Mutating a minibinder against a Capnocytophaga tetratricopeptide repeat protein

The target is a tetratricopeptide repeat protein from Capnocytophaga.

Target sequence: MLRFCLLCCLIPLFVHGQSVEEIRKAYTSASTTKEHTAQFYQLMQGVSTNTPLLQAYKGAALMMYAKQSGKLRQSLKEGKALIESAIEKEPENIELRMVRLSVQEHLPKIVPYRSDIEEDRKYIHEHIAQQPQPLKKYIENYFKDK

Starting binder sequence: SDEEDELEEEIMKQMKFALAIIKLLEKQVEDEEESEEEKEEKRRMIRRMEDLMRQIFKVLMNGDEGDEEALRELLKKIKEVRKEYEQ

Predicted complex (target, then binder):
């Protein structure tokens, strides 16, 4: 009889909240391979979108994973809406601009979500000097020799 | 619906074929042994496929329920260009 196994196995050994730092780390390599894209998508599925920042990263995950998901239309529409809504809520948040920039720069040219690249690049260049660490370094790394 | 899911699957299939054809045509255009007339014909086919794919994405991302007819028409057009390539 395995009665103690049923009750003891219900106690979780690990409880992890995803920090912004973990999300940023995963995002850095998310577009490099299909496997990394899928891993970032899975990470963001466990994240509550209670801030514009988390909302934008979830939108990015949906758009990057759209081809692999088998739900291309839904993923692209939902992902775009999440990113745009996040920026509407915090239009001066430089990190949201970087997320939109990176999505638009890495989508295939045939996807009609590329019109904000120049605006977002300009905004980031104008405001990055005033940003505190570690955010400043994180954003600078996006532009490093790429 | 099942009908909308089948259309989306067919769209994904044709987009995959179109991307493969575009890649092959781009490599062939880099072949210096072909005439400029042959290369330009391939470039025109690439542009036609890319324009159709762009139109499909536009319909997919704008998301109106009346979009099914537009998608079916675009799907027909991309299949026609594929047939021309295979000849």
């Amino acid at each position: 009889m395995l009665r103690f196994c049923l009750l003891c196995c219900l106690i979780p050994l690990f409880v992890h909240g995803q920090s912004v730092e973990e999300i940023r780390k995963a995002y850095t390599s998310a577009s490099t391979t299909k496997e990394h894209t899928a891993q970032f998508y899975q990470l963001m599925q466990g994240v509550s979108t209670n801030t514009p920042l988390l909302q934008a990263y979830k939108g990015a995950a949906l758009m990057m994973y759209a081809k692999q998901s088998g739900k291309l239309r839904q993923s692209l529409k939902e992902g775009k809406a999440l990113i745009e809504s996040a920026i509407e809520k915090e239009p001066e948040n430089i990190e949201l601009r970087m997320v939109r920039l990176s999505v638009q720069e890495h989508l295939p040219k045939i996807v009609p979500y590329r019109s904000d690249i120049e605006e977002d690049r300009k905004y980031i260049h104008e405001h990055i000097a005033q940003q505190p660490q570690p955010l400043k370094k994180y954003i600078e790394n996006y532009f490093k020799d790429k | 619906s099942d009908e909308e899911d089948e259309l989306e699957e067919e769209i994904m299939k044709q987009m995959k074929f179109a991307l493969a054809i575009i890649k092959l045509l781009e490599k062939q255009v880099e072949d210096e042994e072909e005439s400029e007339e042959e290369k330009e014909e391939k470039r025109r086919m690439i542009r036609r496929m890319e324009d159709l794919m762009r139109q499909i994405f536009k319909v997919l991302m704008n998301g109106d329920e009346g979009d099914e007819e537009a998608l079916r028409e675009l799907l027909k057009k991309i299949k026609e260009v594929r047939k021309e390539y295979e000849q």

Every structure and binding outcome here is computationally predicted, and none is measured.

Mutant 1. Taken together, the binder mutations E8R and E50D may well weaken predicted binding relative to the starting design, the first baseline. In that design, E8 on helix 1 grazes target K71, L72 and R73, and E50 on helix 2 just reaches target I110. The mutant has no reliable bound position. Arginine near two positive target residues could be repelled, but the shorter acid at position 50 may also contribute.

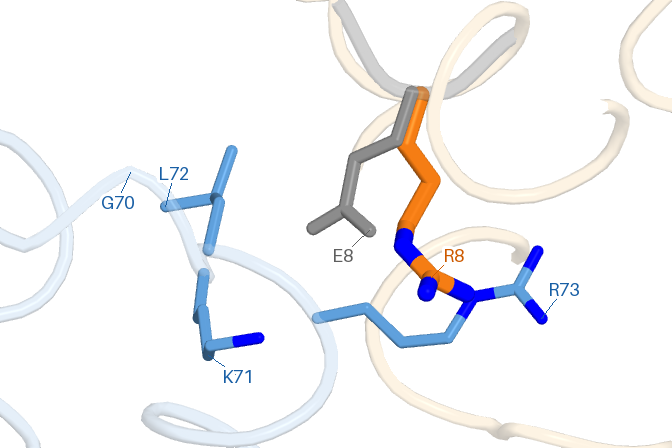
E8R, overlaid on the earlier design's pose near target K71, L72 and R73, with the old side chain gray, the new one orange and target residues blue. Here and below, any dashes link polar atoms that lie close in one sampled model; the text follows the consensus of the predictions, so the two can differ.

Mutant 2. Predicted affinity after L71Q: reduced. Binder L71, on helix 3, makes only glancing contact with target R73, yet with glutamine the binder cannot be placed with confidence. So faint a contact does not explain the loss, though a polar residue might disturb packing between the binder's own helices. The baseline stays.

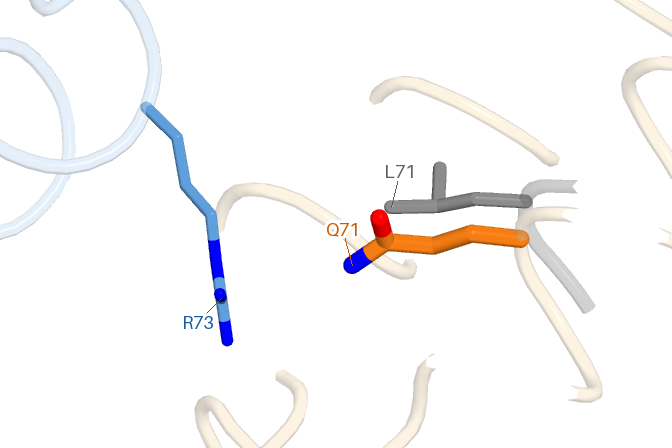
L71Q beside target R73.

Mutant 3. The R54M and L71Q pair is expected to leave the binder less able to bind. R54 on helix 2 rests against target I110 in the baseline, while the mutant gives no dependable complex. L71Q is already unfavorable alone, so all that can be said of methionine at 54 is that it fails to rescue it. Neither is kept.

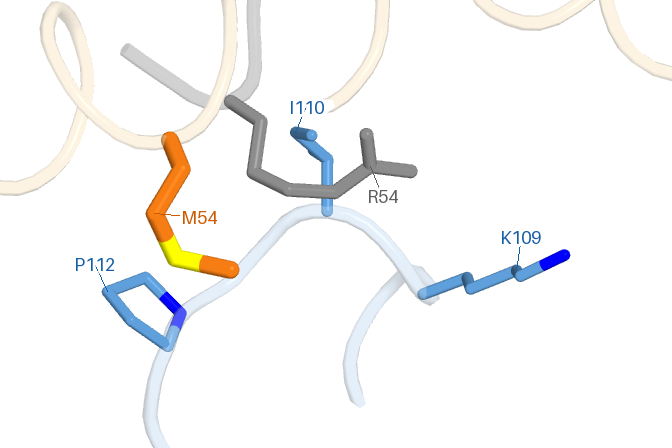
R54M near target K109, I110 and P112.

Mutant 4. The modelled outcome of R54E with F57V is a loss. Binder R54 contacts target I110, and F57, a turn along helix 2, spans a hydrophobic patch made of target L72, L76, I110, V111 and P112. The mutant's placement is uncertain. Valine may be too short to cover that patch, but its effect cannot be separated from the charge reversal at 54. Both are dropped.

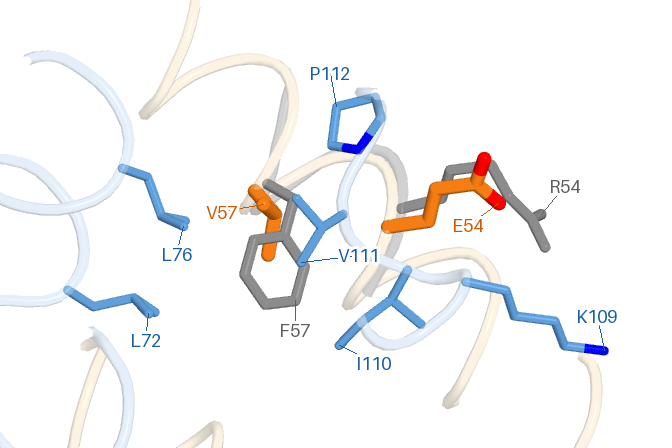
F57V and R54E with target L72, L76 and K109 through P112.

Mutant 5. In a word, the prediction for M12V with M61L is neutral. On helix 1, binder M12 packs against target L72, which valine only brushes. On helix 2, leucine at 61 keeps methionine's contacts with target L76 and P112 but gives up K80 and V111. Elsewhere, binder E8 gains target K71, binder L60 gains target L72 and L76, and binder F57 loses target L72. The mutations could each be harmless or could offset one another. The baseline is unchanged.

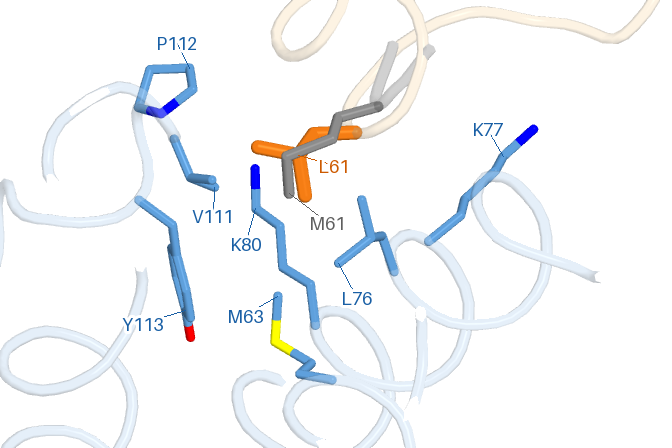
M61L among target L76, K80, V111 and P112.

Mutant 6. Taken alone, the R54K mutant is predicted to bind about as tightly as the baseline. Lysine lies against target I110 just as arginine does. Both offer a long hydrocarbon stem and a positive tip, so this contact probably has no special need for arginine's guanidinium group. R54 stays.

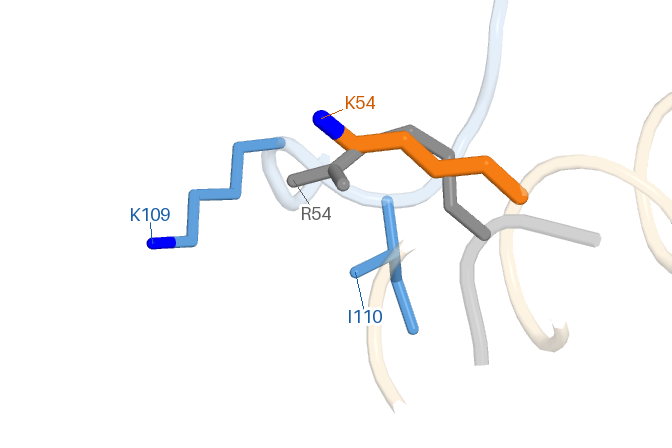
R54K next to target K109 and I110.

Mutant 7. Computed affinity after E4Y and L60Y: reduced. Both original residues engage target R73, E4 from helix 1 through a salt bridge and L60 from helix 2 through packing. With the tyrosines, no trustworthy bound arrangement emerges. Removing the negative partner of R73 or crowding it with a ring could each be responsible, and neither mutation is retained.

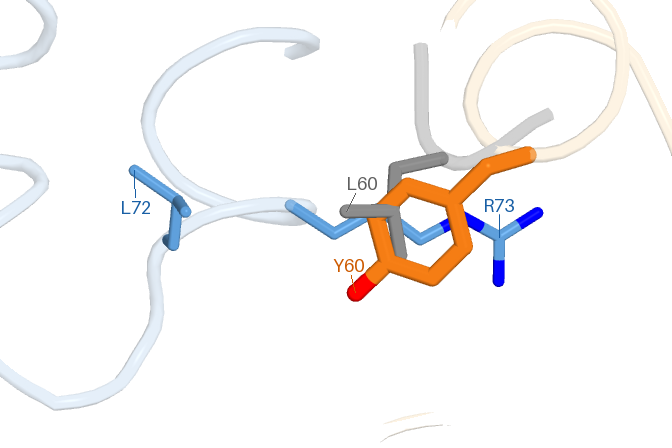
L60Y beside target L72 and R73.

Mutant 8. S35T with F57L is predicted to leave the binder better able to bind. Binder position 35 is in a loop and makes no consistent target contact as serine or threonine. Leucine at 57 holds target I110, V111 and P112 but lacks phenylalanine's contacts with L72 and L76, and the salt bridge from binder E4 to target R73 disappears. Location makes F57L the likelier cause, but it is not isolated, and these losses do not explain a gain. This mutant becomes the baseline.

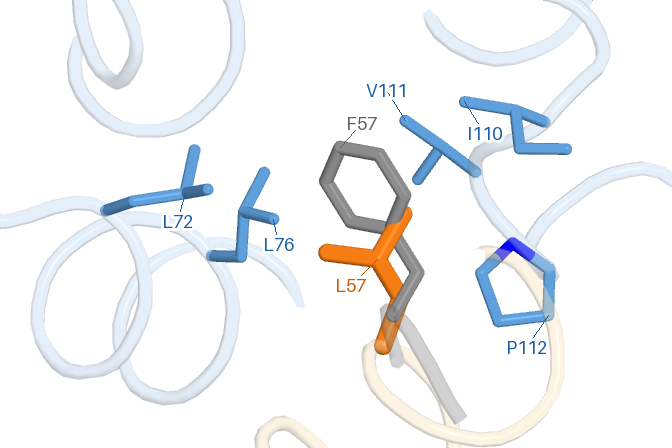
F57L facing target L72, L76, I110, V111 and P112.

Mutant 9. The computed outcome of R54K with L60M is essentially no change. Lysine again preserves the contact with target I110, while methionine at 60 adds target L72 to leucine's contact with R73. Binder E4 regains its salt bridge to target R73, and binder M61 reaches target Y113. The extra contacts bring no clear advantage, so the baseline stands.

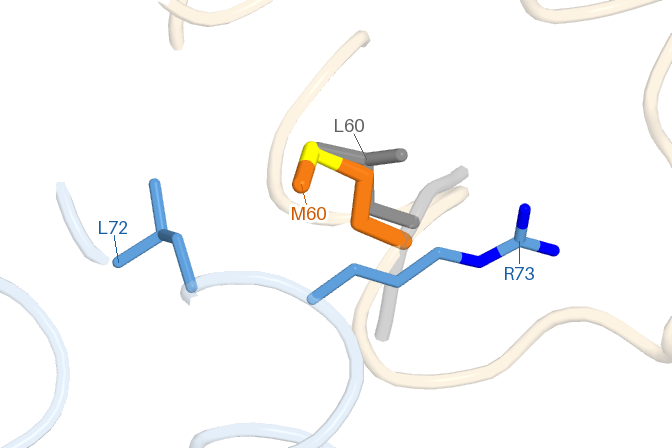
L60M with target L72 and R73.

Mutant 10. Summed up in a word, M61L alone is predicted to be worse. Binder M61 lies across target L76, K80, V111 and P112, linking a target helix to the neighboring loop. With leucine, the binder finds no convincing position on the target. Both residues are hydrophobic, which suggests that methionine's longer, flexible, unbranched shape is what suits this site. M61 stays.

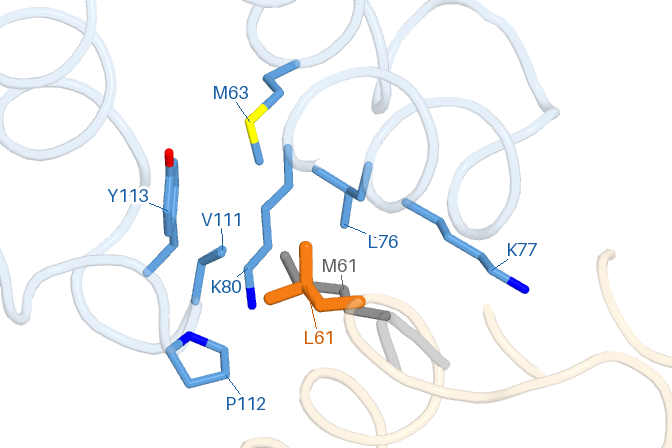
M61L near target L76, K80, V111 and P112.

Mutant 11. On its own, the K16N mutant may well bind more tightly than the baseline, according to the prediction. Binder K16 has no persistent target contact, whereas asparagine lightly touches target K67. Replacing a positive side chain with a neutral amide may relieve repulsion from that lysine and offer it a hydrogen bond acceptor. K16N is carried forward.

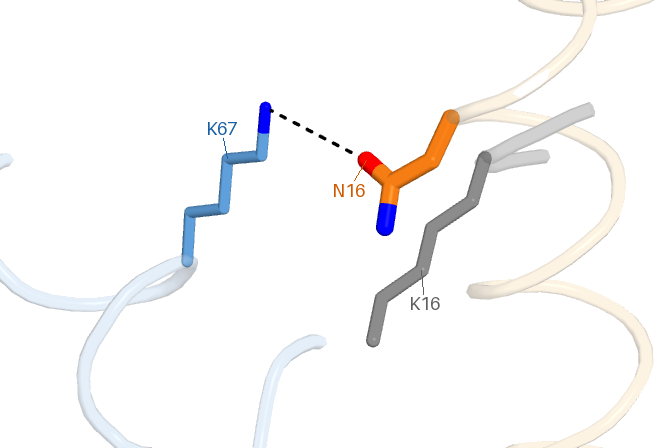
K16N beside target K67.

Mutant 12. Predicted affinity after M61L on the baseline carrying N16: sharply reduced. Here methionine contacts target L76, V111 and P112, and leucine retains L76 and P112 but misses V111. That fits a shorter reach toward the target loop, although the contact change looks modest for so large a drop. The mutation is discarded.

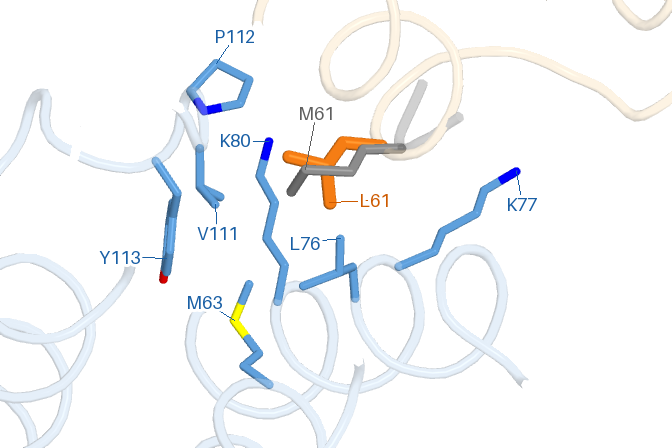
M61L with target L76, V111 and P112.

Mutant 13. E50D with N62Q is expected to leave the binder less able to bind. Both sit on helix 2. E50 now packs against target I110, which the shorter aspartate scarcely reaches, and glutamine at 62 loses asparagine's faint contact with target K80. Binder R54 gains a hydrogen bond to the backbone of target K109, while binder L57 loses a contact it has with target L72 in this baseline. Thinner cover over I110 is a plausible cost, but neither mutation is isolated. Both are dropped.

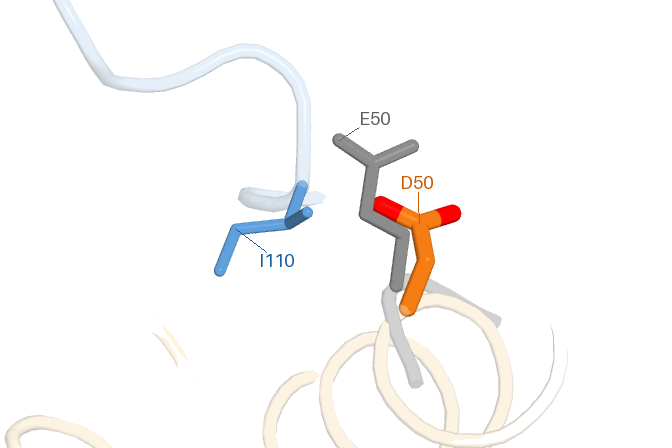
E50D next to target I110.

Mutant 14. The modelled outcome of M12V alone is an improvement. Valine packs against target L72, as methionine does. Nearby, binder E8 gains packing with target K71 and L72 and a hydrogen bond to the L72 backbone, while binder L57 loses L72. The smaller side chain may let helix 1 settle closer. This also hints that M12V offsets a cost of M61L in mutant 5, though the background differs. V12 joins the baseline.

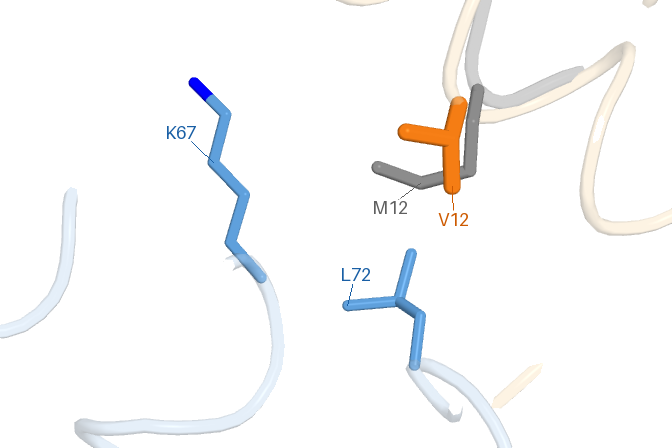
M12V near target K67 and L72.

Mutant 15. In brief, L57W with L60M is predicted to be far worse. Relative to leucine, tryptophan keeps target I110 and V111, gains L76 and loses P112. Methionine at 60 keeps target L72 but loses R73. Binder M61 picks up target Y113, but helix 1 loosens: E8 and V12 come off target L72, and E8 loses a hydrogen bond to the target R73 backbone. Since L60M is tolerated in mutant 9, the bulky indole is the likelier cause, perhaps wedging the surfaces apart. The baseline holds.

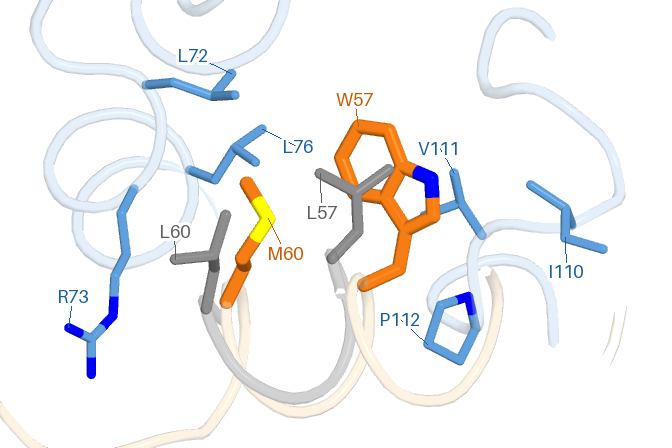
L57W and L60M against target L72, R73, L76 and I110 through P112.

Mutant 16. Taken alone, L57Y may well give tighter predicted binding than the baseline. Tyrosine keeps leucine's contacts with target I110, V111 and P112 and adds L76. The gain comes even though binder E8 stops packing against target K71 and L72 and binder M61 loses target V111. A single ring may bridge the target helix and loop without tryptophan's bulk. Phenylalanine also spans them, however, so the hydroxyl or the changed background may matter too. Y57 is adopted.

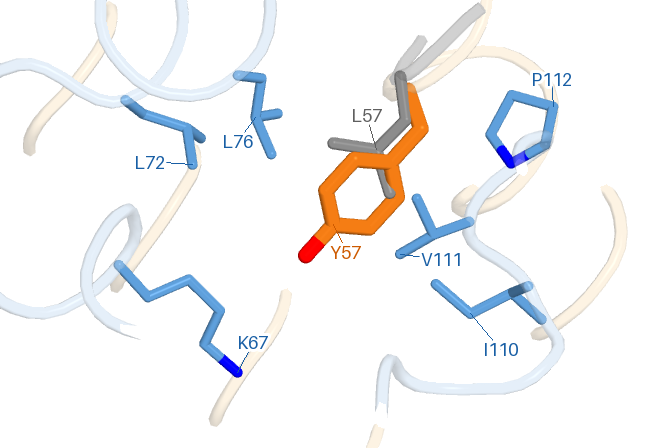
L57Y among target L76, I110, V111 and P112.

Mutant 17. Computed affinity after M61L alongside Y57: reduced. Methionine and leucine both contact target L76 and P112, and binder L60 even gains target L76, so the contacts do not account for the result. Losing V111 therefore cannot be the whole reason leucine fares poorly at 61, and a subtler difference in fit seems likely. M61 is retained.

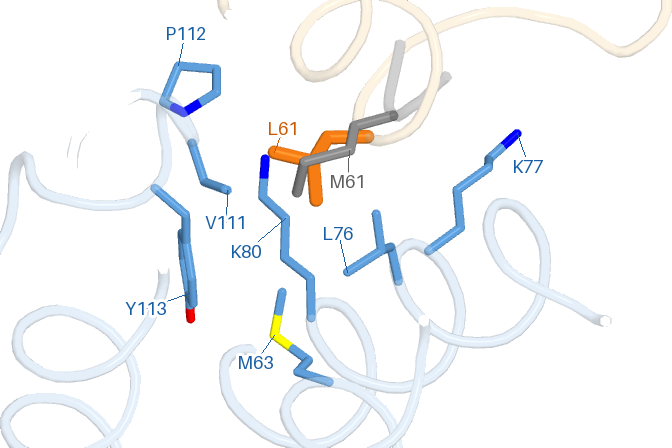
M61L beside target L76, P112 and their neighbors.

Mutant 18. E8M with D64N is predicted to leave the binder better able to bind. At position 8, glutamate's hydrogen bond to the target L72 backbone gives way to methionine packing against L72 and R73. In the loop after helix 2, D64 only skims target R73, whereas N64 makes a backbone hydrogen bond with it. Binder D5 also gains packing and a salt bridge with target K71. Either mutation could supply the benefit, and both enter the baseline.

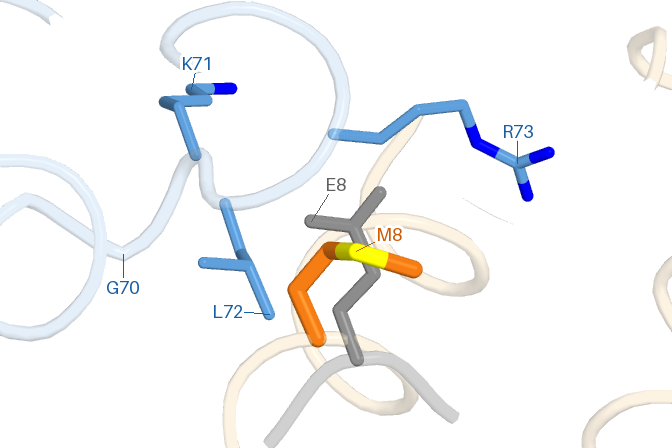
E8M near target K71, L72 and R73.

Mutant 19. The modelled outcome of M8D is a large loss. Methionine packs against target L72 and R73; aspartate still touches L72, hydrogen bonds to its backbone and forms a salt bridge with R73. Binder I11, L60 and M61 gain target L72, L76 and K80, respectively, but binder D5 stops packing against target K71 and N64 loses its bond to target R73. The new polar bonds may not repay the cost of stripping water from a short, charged side chain. M8 stays.

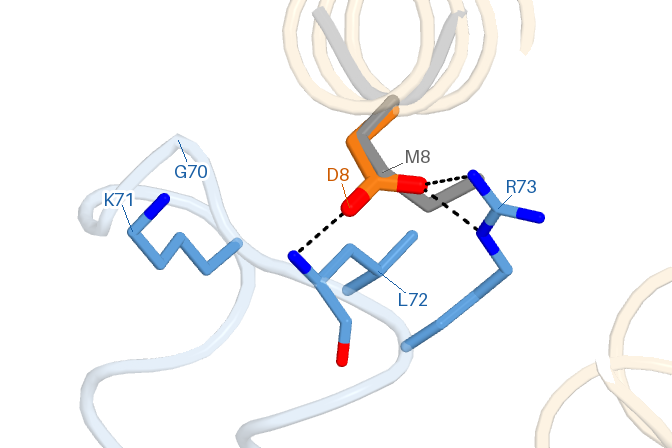
M8D near target K71, L72 and R73.

The best design overall is mutant 18, which carries E8M, M12V, K16N, S35T, F57Y and D64N relative to the start. It is predicted to bind far better than the starting design, and its interface is modelled with confidence.

Final binder sequence: SDEEDELMEEIVKQMNFALAIIKLLEKQVEDEEETEEEKEEKRRMIRRMEDLMRQIYKVLMNGNEGDEEALRELLKKIKEVRKEYEQ

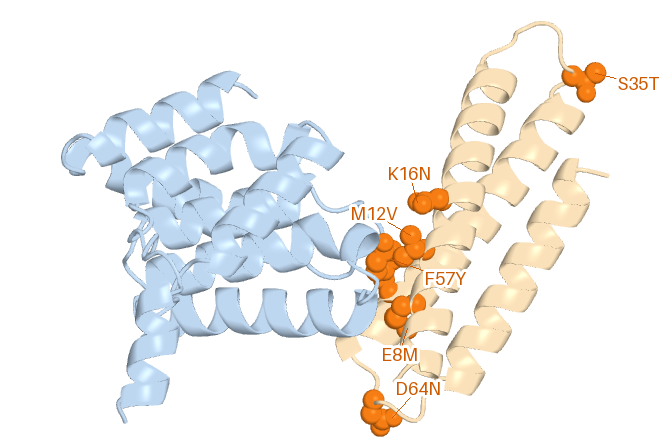
The whole final complex, with the target pale blue, the binder pale orange and the side chains that differ from the start as orange spheres.

The predictions favor a binder that covers the hydrophobic surface formed by target L72 and L76 and the loop from I110 to P112. On binder helix 2, that means tyrosine at 57 and methionine at 61, each touching both target L76 and the loop. Binder L60 lies against target L72 and R73, M53 and R54 against target I110, and K58 against target P112. Lysine serves about as well at 54. On helix 1, the favored residues over target L72 are a compact valine at 12 and methionine at 8, although the latter's advantage over glutamate is seen only together with D64N.

Around that patch, the favored design gives the target's basic residues acidic or neutral partners. Binder E4 and D5 form salt bridges with target R73 and K71, binder N16 hydrogen bonds to target K67, and binder G63 and N64 make backbone hydrogen bonds with target K77 and R73.

The predictions disfavor aspartate at binder position 8, lysine at 16, leucine at 61 and glutamine at 71. Valine or tryptophan at 57, arginine at 8, aspartate at 50, glutamate at 54, glutamine at 62 and tyrosine at 4 or 60 are suspect, but appear only in double mutants. Side chain fit seems to matter more here than added contacts, since even a new salt bridge can accompany much weaker predicted binding.